Engineer: How does a small binder cover a helical surface where greasy side chains lie beside exposed backbone and polar groups? The target is a pentapeptide repeat-containing protein from Aerosakkonema funiforme, possibly a single domain of it.

Target sequence: MEALSYGEAGFDVLIRALDDPVPQVRDTACLLLQSRIAKITVLKKGVGIWNKWRASTIRLEGINVDLSSVNLSEFDLSGFNLSNANLIGANLSGANLSGANLSGANLSEANLTDADLTNANLTAACLWKAELYGAKLRQGTVLQQTTMPDGKVI

Starting minibinder: MSKLEKLLDEAFKQAKTPEEAVFKAFAVFLEFFEKYGGDEGSPEYEKALKEFKAANVGELFDKFLESQ

In silico complex, binder last:
Amino acid sequence: MEALSYGEAGFDVLIRALDDPVPQVRDTACLLLQSRIAKITVLKKGVGIWNKWRASTIRLEGINVDLSSVNLSEFDLSGFNLSNANLIGANLSGANLSGANLSGANLSEANLTDADLTNANLTAACLWKAELYGAKLRQGTVLQQTTMPDGKVI
Amino acid sequence: MSKLEKLLDEAFKQAKTPEEAVFKAFAVFLEFFEKYGGDEGSPEYEKALKEFKAANVGELFDKFLESQ
């Protein structure tokens, strides 16, 4: 328990600052959370906090959501807003992505083996060379303008 | 390196903990907004935000965190 708090203490300040009434504080917090290390910490805090940061990134525009090559296997990412995220080569094996927004995401070469993509939005997402063996893609999953692992666009 | 990037880099080098680094970064940003920014949504505010986006703040913060 204590070891986990050493690496995360500054991030709690940033997360609280996303709700600060002073716009300069909110925007500063949003920009600092572009750190790859901080993003992983926010992601581990759950869908509510992650989507709060995502709303700030959309408002500010031009914010890079880089999760390339990150190990997210078996993570609960249900309902996460991962739109336009860079997930190239990410390990999402066994992850719960049910209801996630992956629109415009780059999932090229990602490992989605056994991932749950039910009700996920993959509009305009790129799955080129992604591994989909065992993934749940049928119920409610949106595949529109999506690049499939073989390179075909649906 | 921009003047803002140098100020942030110096602030991070002085920090001993991630929490201190965050507070030092806020101090740099708020002082910068006080001098050059305006009200939220103003052209001055947007110009200041553009400077911050160009400063690669996330990378500077990662560099500090990796040194810990």

Analyst: It has to bury nonpolar surface while leaving polar groups a partner or access to water. The structures here are computed, and every effect comes from comparing predicted interfaces, not from measurement.

Engineer: Take Asp62Ser + Leu65Glu in the binder. Asp62 hydrogen-bonds to target Ser35 and the backbone of Arg36 and Ile37, while Leu65 rests against target Phe11 and Ile37. What happens?

Analyst: The mutant scores far below the start, with no reliable binding position. Serine may be too short to keep those bonds, and glutamate would bring charge to a greasy patch. The start remains the working design.

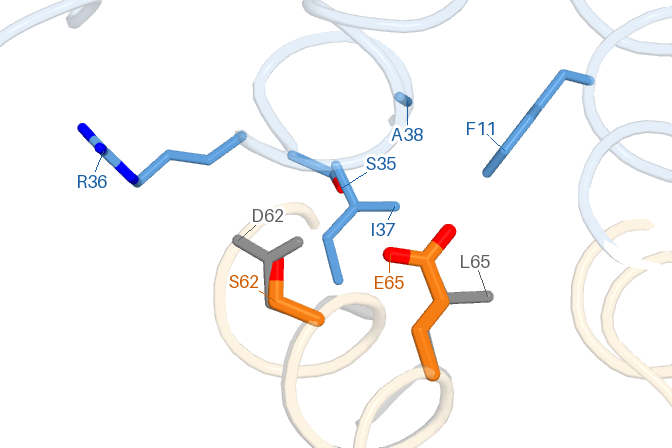
Asp62Ser + Leu65Glu is overlaid on the earlier pose near target Phe11, Ser35 and Ile37, with old side chains gray, new ones orange and target residues blue. Here and below, any dashes link polar atoms that lie close in one sampled model; a bond that most other predictions lack is treated as absent in the text.

Engineer: And Pro18Ile + Phe33Tyr in helix 2? The proline grazes target Tyr6 and Gly10, and the phenylalanine meets target Gln24.

Analyst: Predicted affinity rises, and this becomes the working design. Ile18 covers target Gly7, Gly10 and Phe11, while Tyr33 keeps the Gln24 contact. Glycines leave the helix backbone exposed, and a branched hydrocarbon plausibly fills the space above it, though the pairing hides each replacement's share.

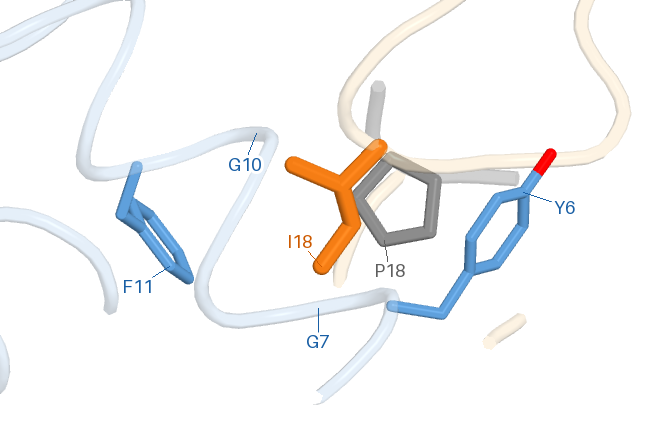
Pro18Ile is shown beside target Tyr6, Gly7, Gly10 and Phe11.

Engineer: What about Phe61Tyr + Leu65Met in helix 4? Phe61 touches target Leu14, Leu32 and Ser35, and Leu65, a turn away, meets target Phe11 and Ile37.

Analyst: That is a large predicted loss, and the binder cannot be placed with confidence. Burying a hydroxyl could be costly, as could trading leucine's branch for a flexible chain.

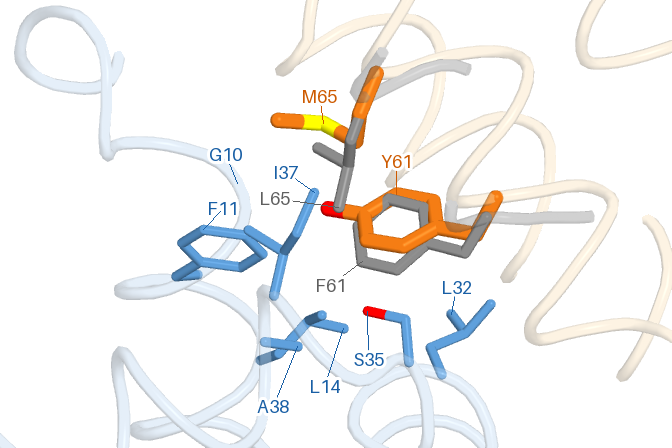
Phe61Tyr + Leu65Met appears with target Phe11, Leu14, Leu32 and Ile37.

Engineer: How does Leu65Gln + Glu66Asn fare? Leu65 lies on target Phe11 and Ile37, whereas Glu66 only brushes the latter.

Analyst: It scores far below the working design. The new contacts are uncertain, but glutamine's amide seems a poor partner for two hydrocarbon side chains.

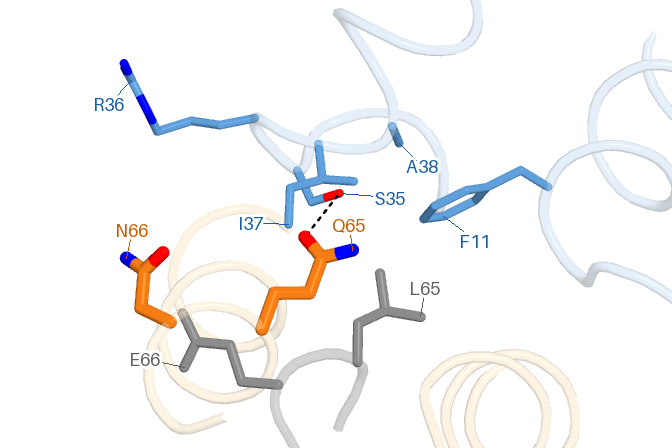
Leu65Gln + Glu66Asn is drawn with target Phe11, Arg36 and Ile37.

Engineer: Consider Glu19Met + Leu65Met, changing that leucine along with a helix 2 glutamate that touches target Gly10.

Analyst: Predicted affinity falls sharply. Met19 shifts to target Ala9, and Met65 still reaches target Phe11 and Ile37. The contacts don't explain so large a drop.

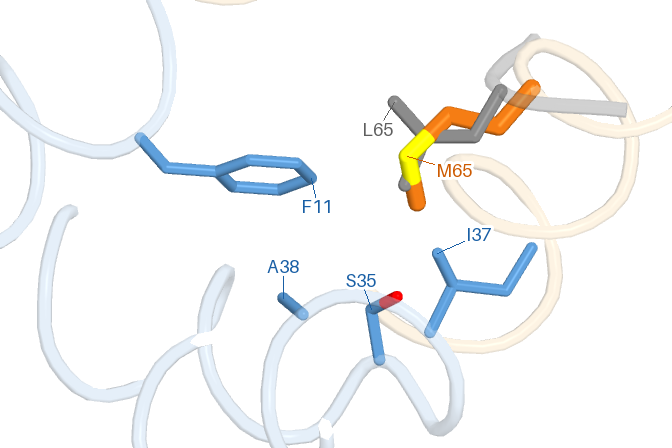
Leu65Met is shown with target Phe11 and Ile37.

Engineer: What of Ile18Leu + Leu65Trp? Both existing side chains touch target Phe11, and the isoleucine also covers target Gly7 and Gly10.

Analyst: The pair is computed to be strongly unfavorable, with no dependable arrangement of the complex. Both replacements are hydrophobic, so shape is the likelier problem: tryptophan is much bulkier, and leucine branches differently from isoleucine.

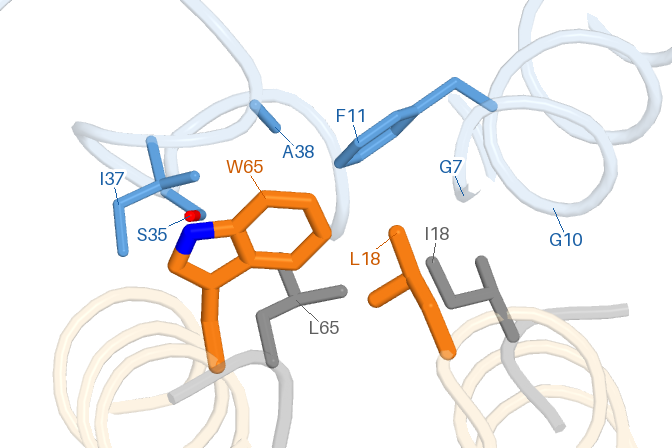
Ile18Leu + Leu65Trp appears near target Gly7, Gly10, Phe11 and Ile37.

Engineer: And Leu30Met + Val57Ser? Leu30 in helix 2 meets target Gln24, and Val57 in helix 4 sits against target Leu31 and Leu32.

Analyst: This mutant scores below the working design. Met30 keeps its contact, but Ser57 hardly reaches the two leucines. A small polar side chain probably leaves them poorly covered.

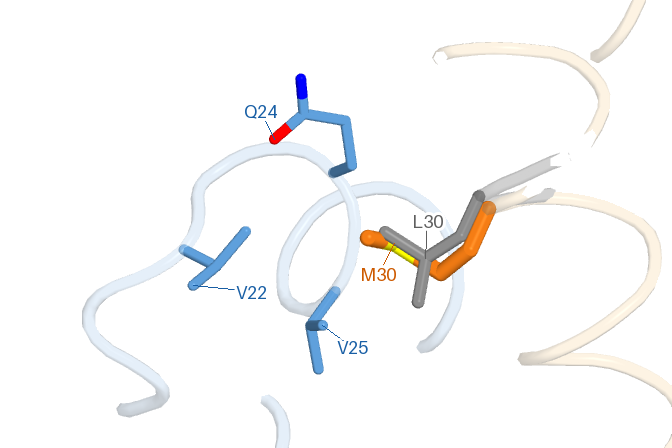
Leu30Met is drawn beside target Val22, Gln24 and Val25.

Engineer: In helix 2, Ile18Ser + Phe23Ile changes the residues over the target's glycine patch and Val13, respectively. What follows?

Analyst: A predicted loss. Ser18 hydrogen-bonds to the backbone of target Tyr6 and Gly7 but gives up Gly10 and Phe11, and Ile23 makes no lasting contact. The new bonds apparently fail to repay the lost nonpolar burial.

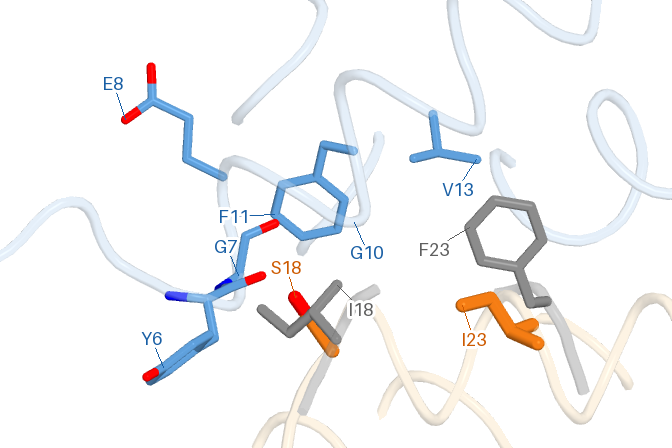
Ile18Ser + Phe23Ile is shown with target Tyr6, Gly7, Phe11 and Val13.

Engineer: How about Phe26His + Val57Phe? Phe26 in helix 2 spans target Val13, Ala17, Val25 and Thr28, while Val57 covers the target's leucine pair.

Analyst: Predicted affinity falls steeply. His26 touches only target Gln24 and Val25, Phe57 stays on the leucines, and binder Phe29 loses target Thr28 and Leu31. A polar ring likely fills the hydrophobic hollow badly, and extra bulk at 57 may displace its neighbors.

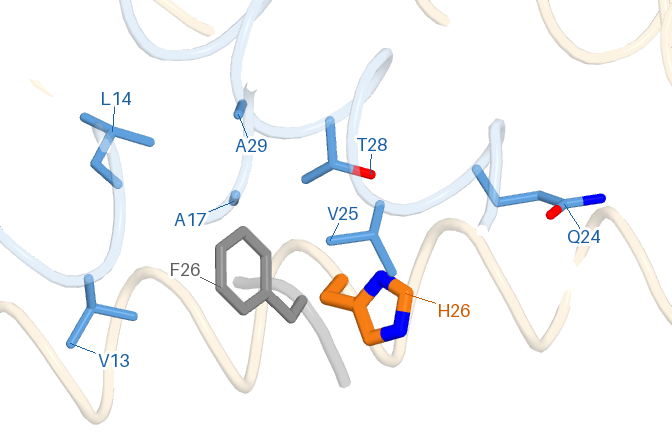
Phe26His appears among target Val13, Ala17, Val25 and Thr28.

Engineer: What about Phe61Ile + Asp62Glu? The ring meets target Leu14, Leu32 and Ser35, and the aspartate bonds to that serine and the adjoining backbone.

Analyst: It is computed to be highly unfavorable, and its placement is unresolved. Isoleucine lacks the ring's reach, and glutamate's extra carbon may misalign the carboxylate.

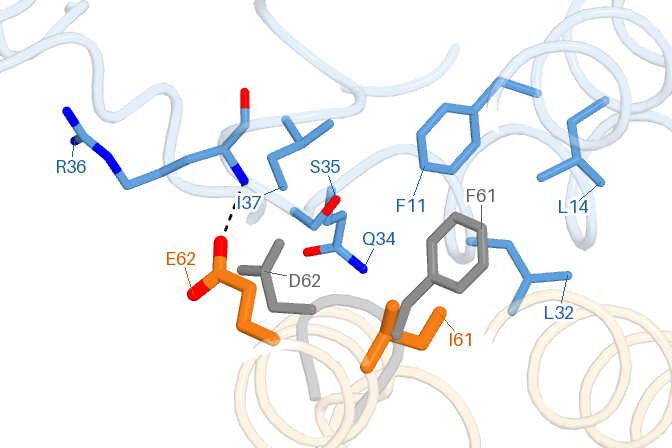
Phe61Ile + Asp62Glu is drawn with target Leu14, Leu32, Ser35 and Arg36.

Engineer: Take Tyr45Ser + Leu65Tyr. Tyr45 in helix 3 touches target Gln24 and hydrogen-bonds to Asp27, while Leu65 covers target Phe11 and Ile37.

Analyst: Predicted affinity falls a long way, leaving no clear pose. Serine probably cannot reach the aspartate, and tyrosine may overfill the leucine's place.

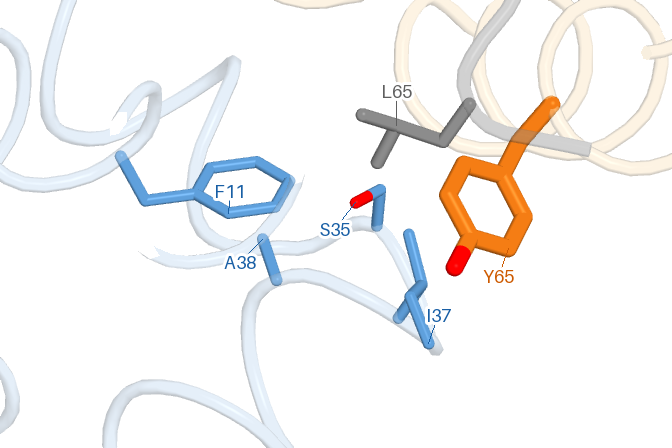
Leu65Tyr appears beside target Phe11 and Ile37.

Engineer: What does Tyr33Ile + Val57Phe do? The tyrosine leans on target Gln24, the valine on target Leu31 and Leu32.

Analyst: It scores far below the working design. Both new residues keep those partners, but binder Phe29 moves from target Leu31 toward Gln24 and Asp27. The earlier Phe57 mutant also disturbs that ring, which suggests crowding without proving it.

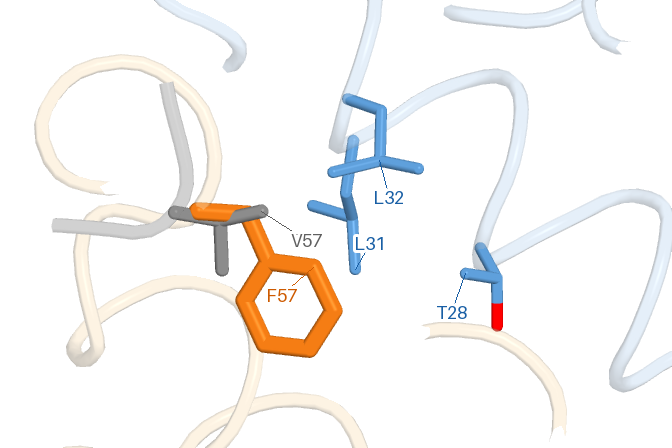
Val57Phe is drawn with target Thr28, Leu31 and Leu32.

Engineer: And Leu30Val + Asp62Phe? Leu30 touches target Gln24, and Asp62 bonds to target Ser35 and the backbone just beyond.

Analyst: The predicted loss is large, and no trustworthy pose emerges. A phenyl ring cannot replace the carboxylate's hydrogen bonds, which is the likely cause, though shortening residue 30 may also contribute.

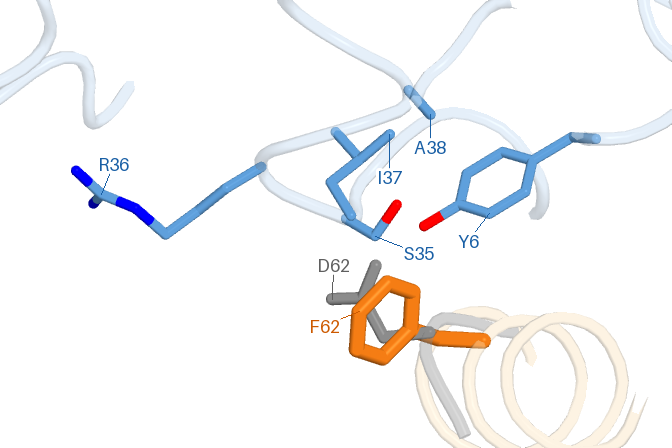
Asp62Phe is shown near target Ser35, Arg36 and Ile37.

Engineer: How does Phe26Arg + Glu66Asp compare? Phe26 fills the hollow around target Val13 and Val25, and Glu66 skims target Ile37.

Analyst: It scores below the working design. Arg26 keeps target Val25 and Thr28 but loses Val13 and Ala17. Its hydrocarbon stem may partly imitate the ring, while its charged tip probably suits the hollow poorly.

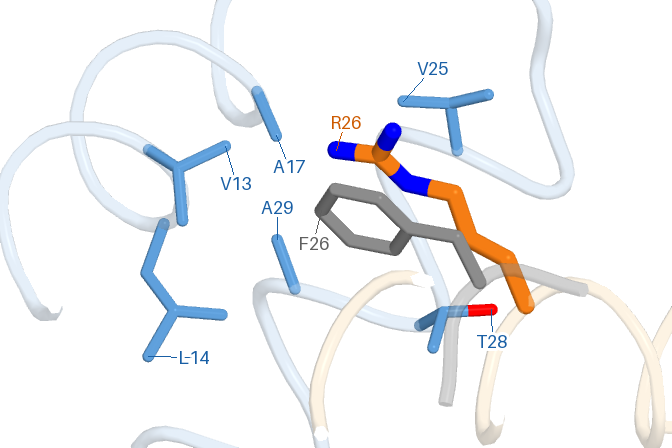
Phe26Arg appears with target Val13, Ala17, Val25 and Thr28.

Engineer: And Tyr33Phe + Phe61Ile? Tyr33 contacts target Gln24, and Phe61 contacts target Leu14, Leu32 and Ser35.

Analyst: A large predicted loss. Phe33 keeps its partner, but Ile61 swaps target Leu14 for Phe11, and binder Asp62 loses its bond to target Ser35. The ring at 61 may help position that aspartate.

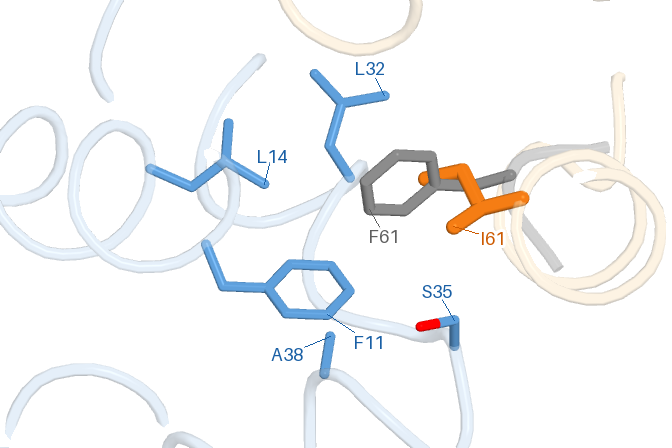
Phe61Ile is drawn among target Phe11, Leu14, Leu32 and Ser35.

Engineer: What of Glu19Tyr + Glu40Asp? Glu19 meets target Gly10, and Glu40, in a loop, meets target Pro23.

Analyst: Predicted affinity falls. Tyr19 adds target Ala9 and Val13, and Asp40 keeps the proline, while binder Phe29 loses target Leu31. These contacts offer no clear explanation.

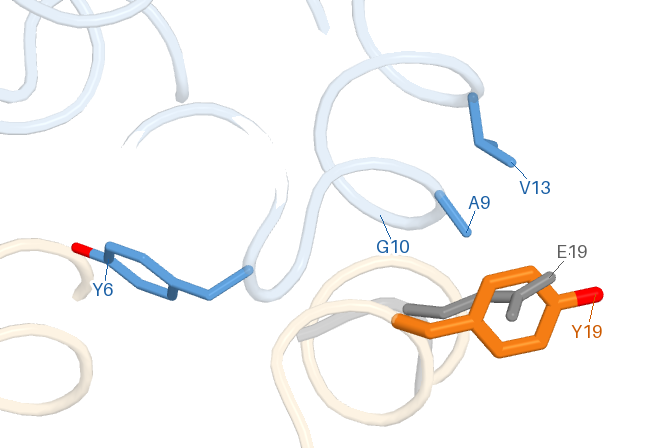
Glu19Tyr is shown beside target Ala9, Gly10 and Val13.

Engineer: Leu30Phe + Tyr33Phe changes two residues touching target Gln24. What results?

Analyst: It scores about level with the working design, which stays. Phe30 reaches target Val22, Gln24 and Val25, while Phe33 nearly loses contact. The changes may cancel, or this edge may matter little.

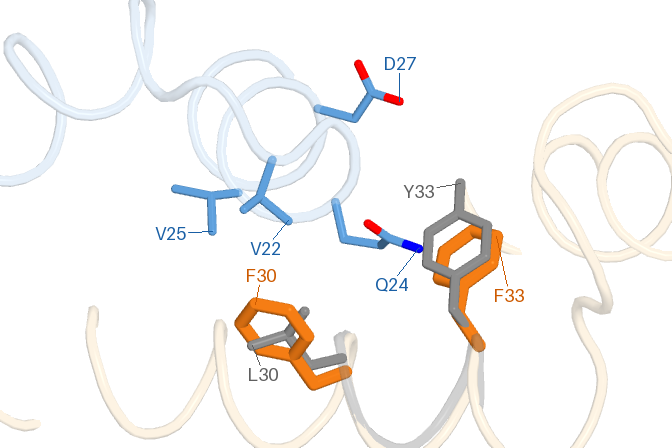
Leu30Phe + Tyr33Phe appears with target Val22, Gln24 and Val25.

Engineer: And Leu30Gln + Phe32Met? Leu30 rests on target Gln24, while Phe32, also in helix 2, has no consistent target partner.

Analyst: The pair is computed to be favorable and is carried forward. Neither new residue touches the target steadily, so contacts don't explain the gain. An effect on the binder's own packing is possible.

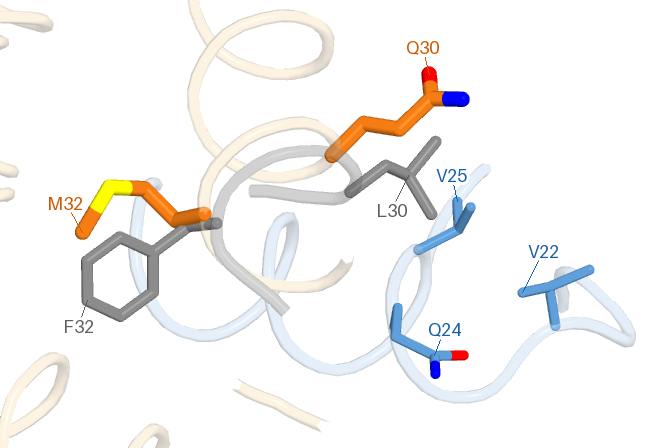
Leu30Gln + Phe32Met is drawn with target Val22, Gln24 and Val25.

Engineer: Which design is best overall?

Analyst: Pro18Ile + Leu30Gln + Phe32Met + Phe33Tyr, which scores far above the start and has a confidently predicted interface.

Final sequence: MSKLEKLLDEAFKQAKTIEEAVFKAFAVFQEMYEKYGGDEGSPEYEKALKEFKAANVGELFDKFLESQ

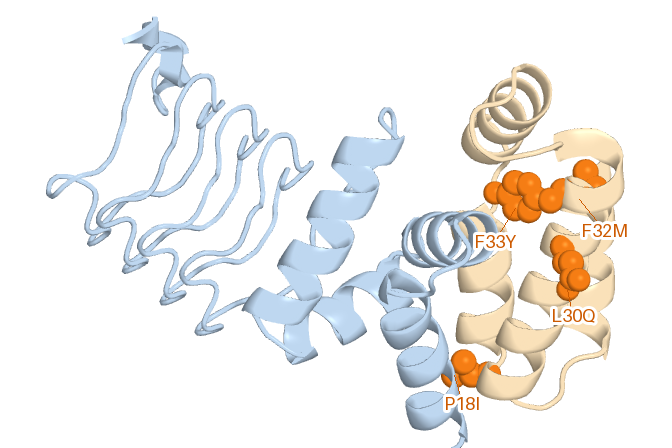
The final complex shows the target in pale blue and the binder in pale orange, with side chains changed from the start as orange spheres.

Engineer: What does this target want from a binder?

Analyst: The predictions favor closely fitted hydrophobic side chains from helices 2 and 4. Binder Ile18 covers the target's glycine patch, Phe26 its valine-lined hollow, Val57 its leucine pair, Phe61 its Leu14 and Leu32, and Leu65 its Phe11 and Ile37. They also favor keeping the hydrogen bonds from binder Asp62 to target Ser35 and nearby backbone, and from binder Tyr45 to target Asp27. Binder position 30 is more permissive.

Although paired replacements blur individual effects, the predictions argue against polar groups at those hydrophobic positions, extra bulk at 57 or 65, and even conservative changes at 61, 62 or 65.